The binder covers a patch of a bacterial arylesterase where nonpolar side chains on β-strands lie beside a tryptophan-bearing helix. Glycine-rich loops offer backbone groups for hydrogen bonding, and several arginines and acidic residues add charge.

Target sequence: MLALALAAACRPSPSSSPVPAASAAAGPAASPSDAPVVLFVGDSLTAGYGLDPDQAFPALIQRKIDESGLRYRVINAGVSGETSAGARRRIDWLLGQPVAVLVLETGGNDALRGQDPDTTAANIQAILDRARQRPSPPRLVLVGMQAPPNYGAEFARRFRGVYPGLAEKNGVVLVPFLLQGVAGVPRLNQPDGIHPTAEGHRMLAETVWKVLQPLLAG

Starting design, an 88-residue minibinder: QDPWLLPDLIQFLKKKLPGFNEKIADAFYKFAEKFGATEDKFKEFAKDPEAFLKKYGDDAKDYTEGSGITLQDLKDVVAEFLAEKAKQ

The binder meets this surface mainly through its N-terminal loop and first two helices. All structures and effects described here are computed by a predictive model rather than measured, and real binding may differ. Each round makes substitutions in the parent, the best binder design up to that point.

## Round 1: Y29M/E33M

Both substitutions fall in binder helix 2. Tyr29 hydrogen-bonds to target Arg90 and lies against Arg90, Trp93 and Leu94, while Glu33 only grazes the target. Predicted affinity decreases sharply, and the variant cannot be placed reliably on the target. Loss of the tyrosine's ring and hydroxyl is the likelier cause, though the two changes are not separated.

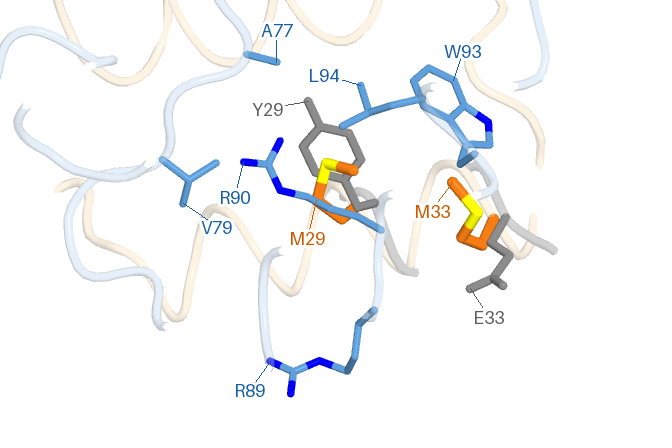
Y29M/E33M overlaid on the parent's pose, with old side chains in gray, new ones in orange and target residues, including Arg90, Trp93 and Leu94, in blue. Only one of the repeated predictions is pictured each time, with dashes for its possible hydrogen bonds; the text goes by what most predictions agree on, which may be fewer bonds.

## Round 2: K14S/D26E/A32L

Binder Lys14, in helix 1, brushes target Tyr49 and Ser80. In helix 2, Asp26 forms a salt bridge with target Arg89, and Ala32 rests on target Trp93. The variant ranks far worse and has no well-defined binding mode. Leucine may crowd the tryptophan, or the longer glutamate may misplace the charge.

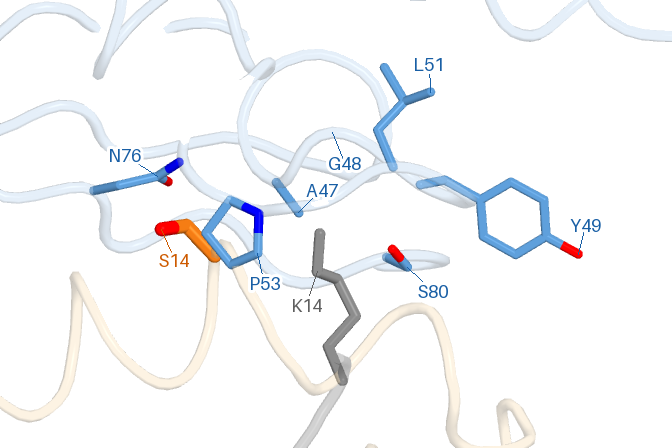
K14S overlaid on the parent's pose, near target Tyr49 and Ser80.

## Round 3: D2Q/W4H

In the binder's N-terminal loop, Asp2 pairs with target Arg73, and Trp4 nestles among target Val37, Leu39, Ile75, Gln97 and Val99. The pair of substitutions is predicted to be strongly deleterious, and no dependable complex emerges. Histidine, smaller and more polar than tryptophan, probably covers this largely aliphatic patch poorly.

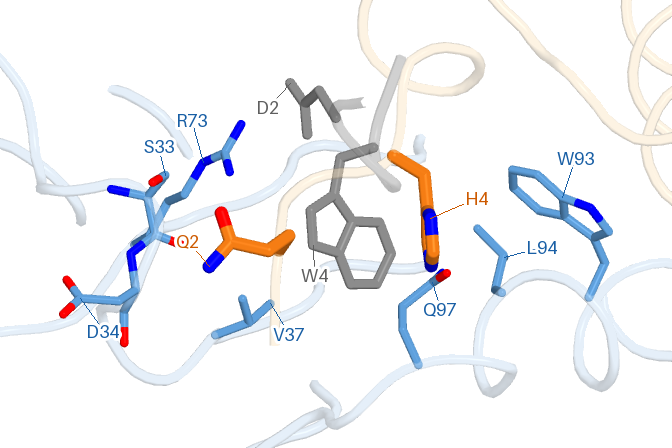
D2Q/W4H overlaid on the parent's pose, with target Val37, Arg73 and Gln97.

## Round 4: D8E/K15Y/E84L

In binder helix 1, Asp8 scarcely reaches target Arg73, while Lys15 forms a salt bridge with target Asp52 and touches Pro53. Glu84, in binder helix 5, has no lasting contact. Predicted affinity increases, and all three substitutions pass into the new parent.

The binder shifts, and Glu8 forms a salt bridge with target Arg73. Tyr15 lies along target Leu51, Asp52 and Pro53 and hydrogen-bonds to Asp52. The glutamate's extra reach and the ring's broad face could each contribute.

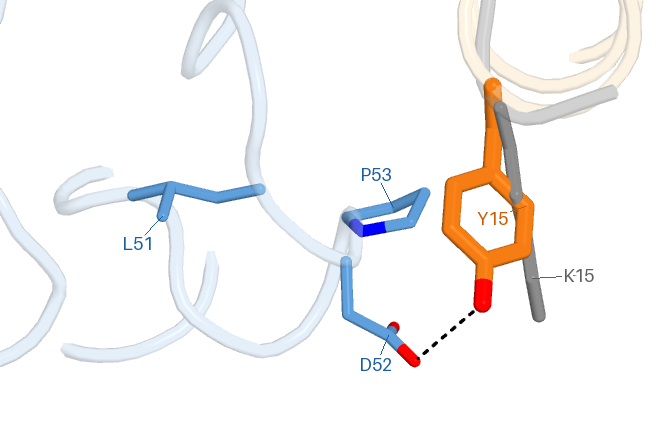
K15Y beside target Leu51, Asp52 and Pro53.

## Round 5: D2V/L6E/D26P

Binder Asp2 and Asp26 pair with target Arg73 and Arg89, respectively, and Leu6 in helix 1 leans on target Trp93. This variant is expected to be a much weaker binder, and its placement is uncertain. Plausible causes include the removal of both acids, a new charge beside the indole, and a proline that disrupts helix 2.

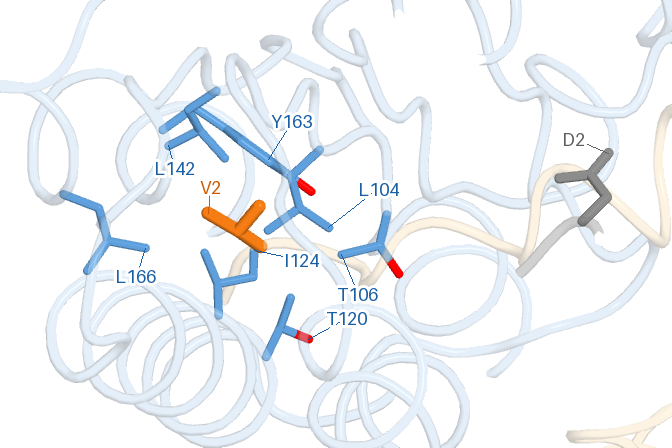
D2V overlaid on the parent's pose, with target Leu104, Ile124 and Tyr163 among the residues drawn.

## Round 6: E22K/A25I

In binder helix 2, Glu22 sits against target Gly81 and Glu82 and forms a salt bridge with Arg113, while Ala25 touches target Val79. Predicted affinity decreases steeply, with no reliable geometry to inspect. Lysine may be repelled by the arginine, and isoleucine may not fit where a methyl group did.

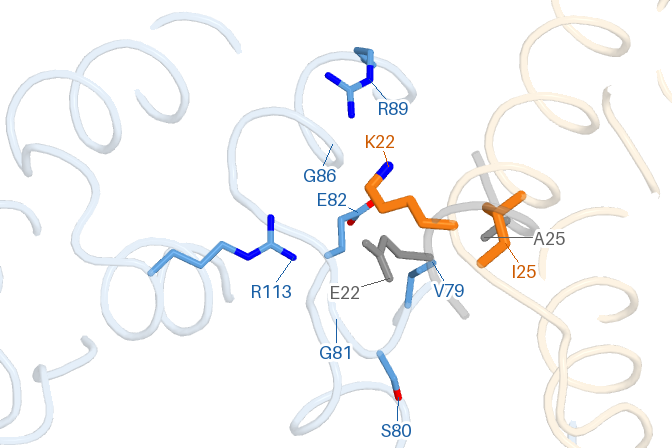
E22K/A25I with target Val79, Gly81, Glu82 and Arg113.

## Round 7: W4N/K14I/A32V

Binder Trp4 covers the aliphatic patch, Lys14 now hydrogen-bonds to the backbone of target Ala47 and Gly48, and Ala32 meets target Trp93 through packing and a backbone hydrogen bond. The combination ranks far worse and yields no convincing complex. Asparagine is probably a poor stand-in for the large indole, although either other change could add to the loss.

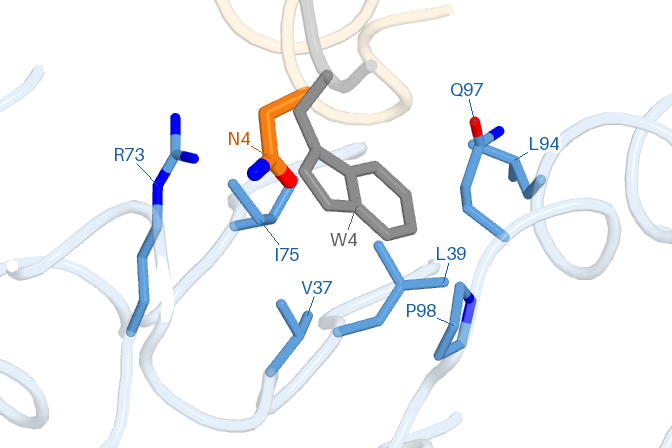
W4N overlaid on the parent's pose, near target Val37, Leu39 and Ile75.

## Round 8: Y29H/E33W

Binder Tyr29 engages target Arg90, Trp93 and Leu94, whereas Glu33 only skims the tryptophan. The substitutions are predicted to be highly deleterious, leaving the binding mode unresolved. Histidine may lack the tyrosine's reach and nonpolar area, but, as in round 1, a hydrophobic residue at binder position 33 could share the blame.

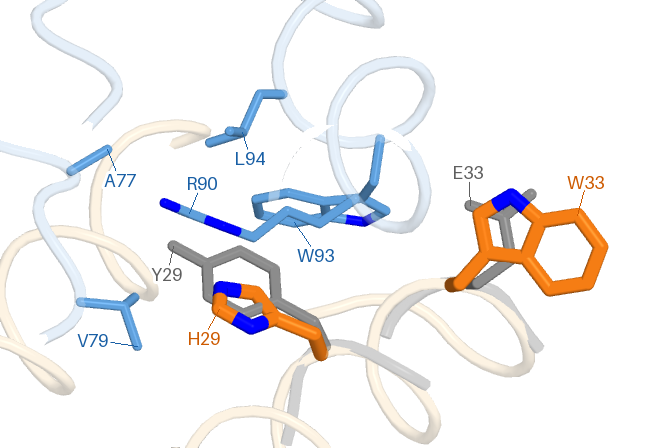
Y29H/E33W overlaid on the parent's pose, with target Arg90, Trp93 and Leu94.

## Round 9: A32S/E33K

Both binder positions face target Trp93, Ala32 closely and Glu33 marginally. The variant ranks worse. In a shifted pose, Ser32 still rests on the indole but loses the backbone hydrogen bond, and Lys33 remains peripheral. The lost bond may matter, as may added positive charge near an arginine-rich surface.

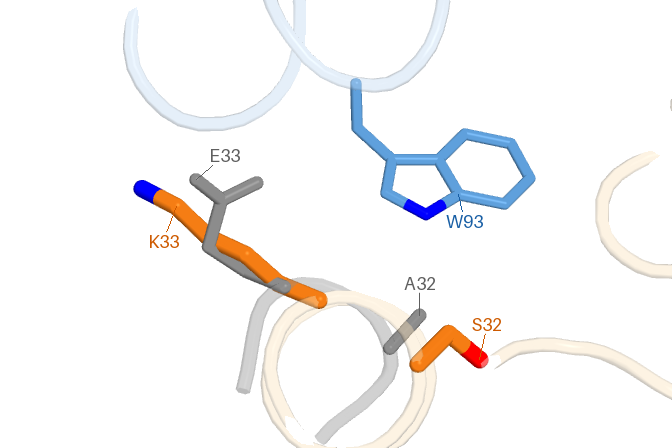
A32S/E33K at target Trp93, with the parent overlaid on the new pose.

## Round 10: D2E/K14S

Binder Asp2 pairs with target Arg73, and Lys14 bonds to the backbone of target Ala47 and Gly48. The change is predicted to be neutral, so the parent is kept.

Glu2 makes no persistent contact, and Ser14 only grazes target Ser80. As the binder moves, its Glu22 leaves target Gly81 and gains packing and hydrogen bonds with Thr83, which may compensate. This tolerance hints that positions 14 and 2 are not the main trouble in rounds 2 and 3, although the parent differs.

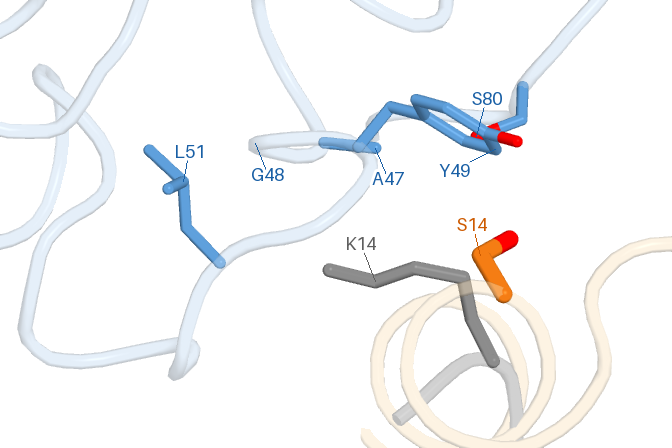
K14S near target Ala47, Gly48 and Ser80.

## Round 11: K14Q/F35Y

Binder Lys14 reaches the backbone of target Ala47 and Gly48, while Phe35 in helix 2 has no stable contact with the target. The variant is expected to be a stronger binder and becomes the parent, carrying both substitutions forward.

Gln14 hydrogen-bonds to a different loop, at the backbone of target Gly78 and Ser80. The pose adjusts, and binder Ala32 loses its hydrogen bond to target Trp93, so that bond appears dispensable. An amide can both donate and accept hydrogen bonds, which may suit exposed backbone. Tyr35 stays off the interface, but an indirect contribution cannot be excluded.

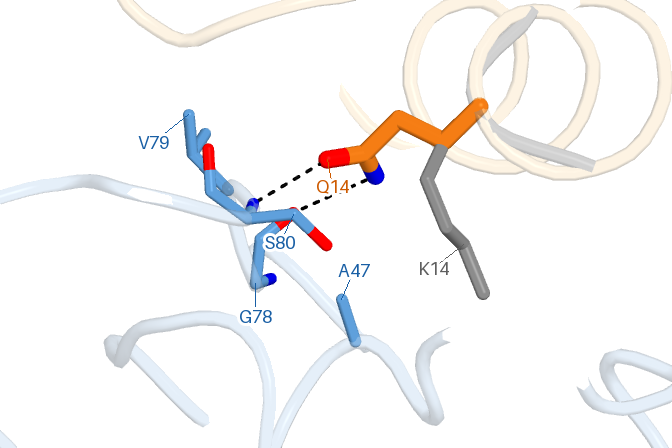
K14Q with target Gly78, Val79 and Ser80, the parent overlaid on the new pose.

## Round 12: Q72D/V78T

Gln72 and Val78 lie in binder helix 5, without sustained contact with the target. Predicted affinity is essentially unchanged, and the parent stands. Although the pose shifts, neither new residue joins the interface, which probably explains the indifference.

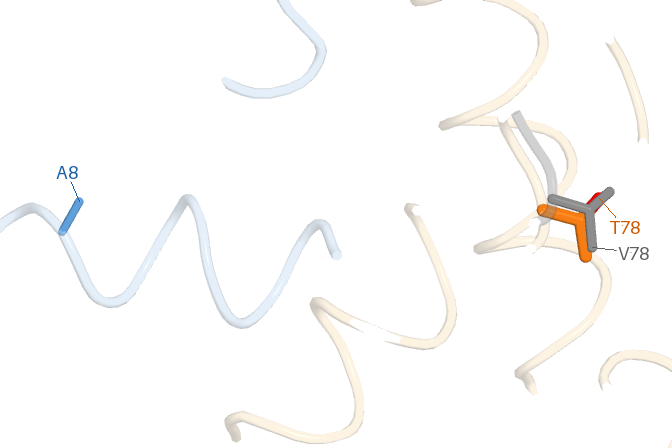
V78T with target Ala8.

## Round 13: Q14L/E22L

Binder Gln14 bonds to the backbone of target Gly78 and Ser80, and Glu22 pairs with target Arg113 while touching Gly81 and Glu82. A large decrease in predicted affinity follows, and no trustworthy pose is found. Leucine side chains can form neither hydrogen bonds nor salt bridges, so one or both sites probably need polar groups.

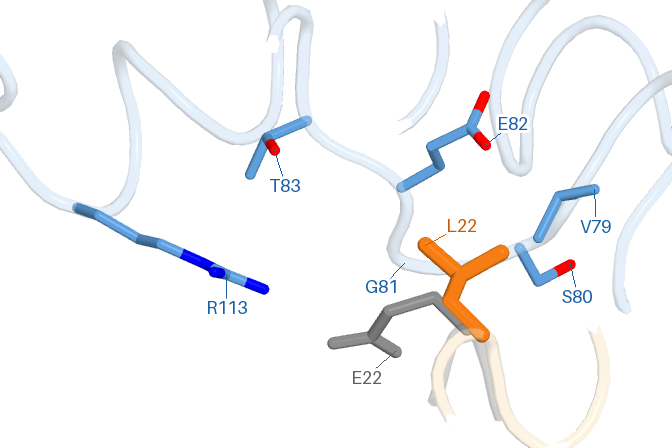
E22L overlaid on the parent's pose, near target Gly81, Glu82 and Arg113.

## Round 14: W4F/L6A/E22F

Binder Trp4 covers the aliphatic patch, now including target Leu94, while Leu6 touches target Trp93 and Glu22 pairs with target Arg113. The variant ranks far worse.

In the altered pose, Phe4 has no lasting contact, and binder Pro7 leaves target Trp93, though Ala6 still touches it. Phe22 stays against target Gly81 and Glu82 without the salt bridge. The vacated patch and the missing ion pair are both plausible causes.

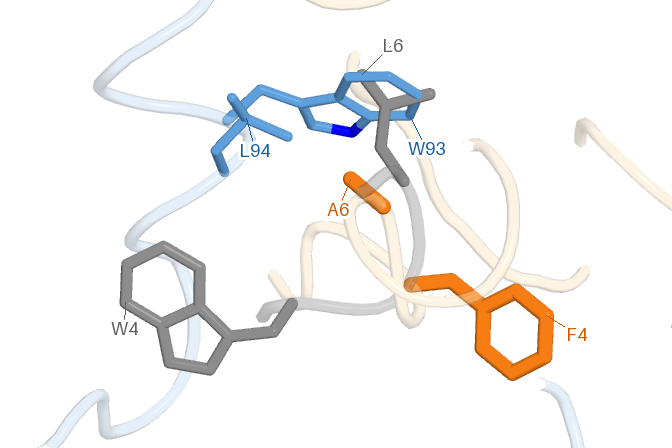
W4F/L6A with target Trp93 and Leu94, the parent overlaid on the new pose.

## Round 15: D2K/A27V/V78G

Of these binder residues, only Asp2 has a steady partner, target Arg73; Ala27 in helix 2 and Val78 in helix 5 have none. The set is predicted to be deleterious. The binder shifts, and none of the new residues holds on to the target. Since losing this salt bridge is tolerated in round 10, charge repulsion or a helix weakened by glycine may be responsible; the contacts cannot decide.

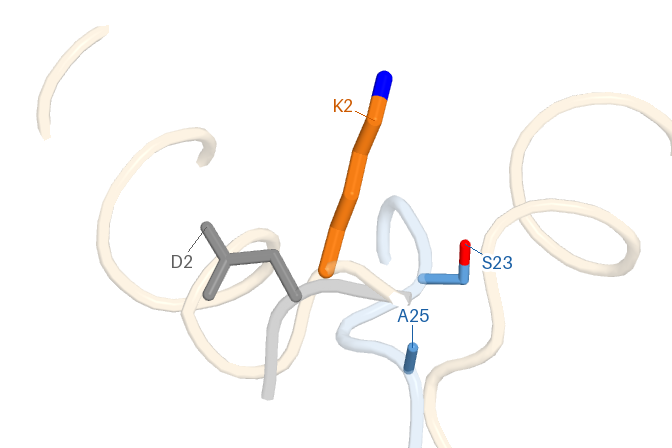
D2K with target Ser23 and Ala25, the parent overlaid on the new pose.

## Round 16: P7S/A25F

Pro7, in binder helix 1, fits against target Ile75, Ala77 and Trp93, and Ala25 meets target Val79. A much weaker binder is expected.

Ser7 makes only glancing contacts, while Phe25 lies on target Val79 and Arg90. The binder moves, and its Glu22 loses target Gly81, Glu82 and Arg113. The bulky ring may wedge helix 2 away, consistent with round 6, although the lost proline packing could matter as much.

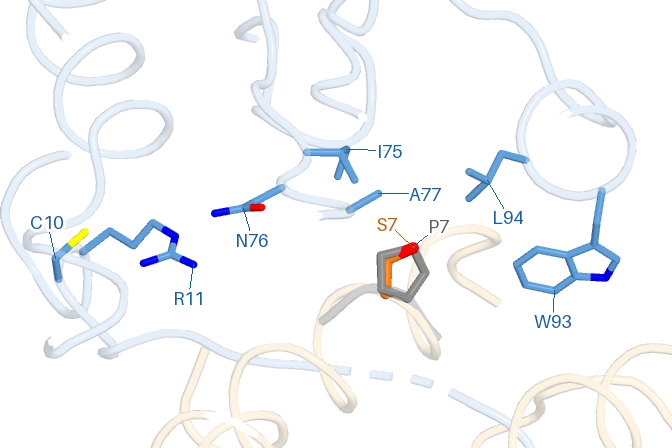
P7S near target Ile75, Ala77 and Trp93.

## Round 17: L5N/Y15N

In binder helix 1, Leu5 has no regular target partner, and Tyr15 lies along target Leu51, Asp52 and Pro53. The variant ranks about level with the parent and is not adopted. After a shift in pose, Asn5 remains unengaged, while Asn15 touches target Pro53 and hydrogen-bonds to the Leu51 backbone. That bond may offset the lost ring packing.

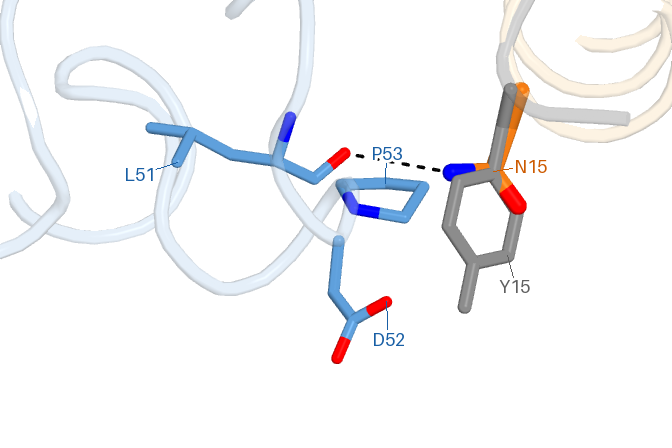
Y15N beside target Leu51, Asp52 and Pro53.

## What the target wants

The best design is the one from round 11, which carries D8E/K14Q/K15Y/F35Y/E84L. It ranks far better than the starting design, and its interface is predicted with confidence.

Final sequence: QDPWLLPELIQFLQYKLPGFNEKIADAFYKFAEKYGATEDKFKEFAKDPEAFLKKYGDDAKDYTEGSGITLQDLKDVVAEFLALKAKQ

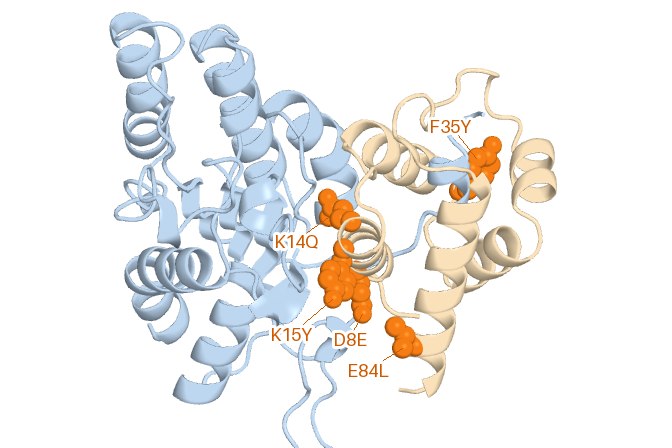
The final complex, with the target in pale blue, the binder in pale orange and side chains that differ from the start as orange spheres.

Because every round combines substitutions, preferences at single positions are inferences. The predictions favor a nonpolar core, with binder Trp4 on the patch around target Val37, Leu39 and Ile75, and binder Leu6, Pro7, Tyr29 and Ala32 gathered around target Trp93. Tyr29 also supplies a hydrogen bond to target Arg90. Binder positions 25 and 32 appear to need small side chains, as every variant replacing either alanine ranks worse.

Around this core, the predictions favor acids at binder positions 22 and 26, facing target Arg113 and Arg89, and glutamines at 11 and 14 that bond to the backbone of target loops, though Gln11 is never varied. Binder position 15 accepts tyrosine or asparagine against target Pro53. The salt bridge from binder Asp2 seems less important, and that of Glu8 is not among the final design's steady contacts.

The predictions argue against shrinking binder Trp4 or Tyr29, replacing Pro7, enlarging Ala25 or Ala32, placing hydrophobic side chains at positions 14 and 22, and turning positive charges toward the target's arginines.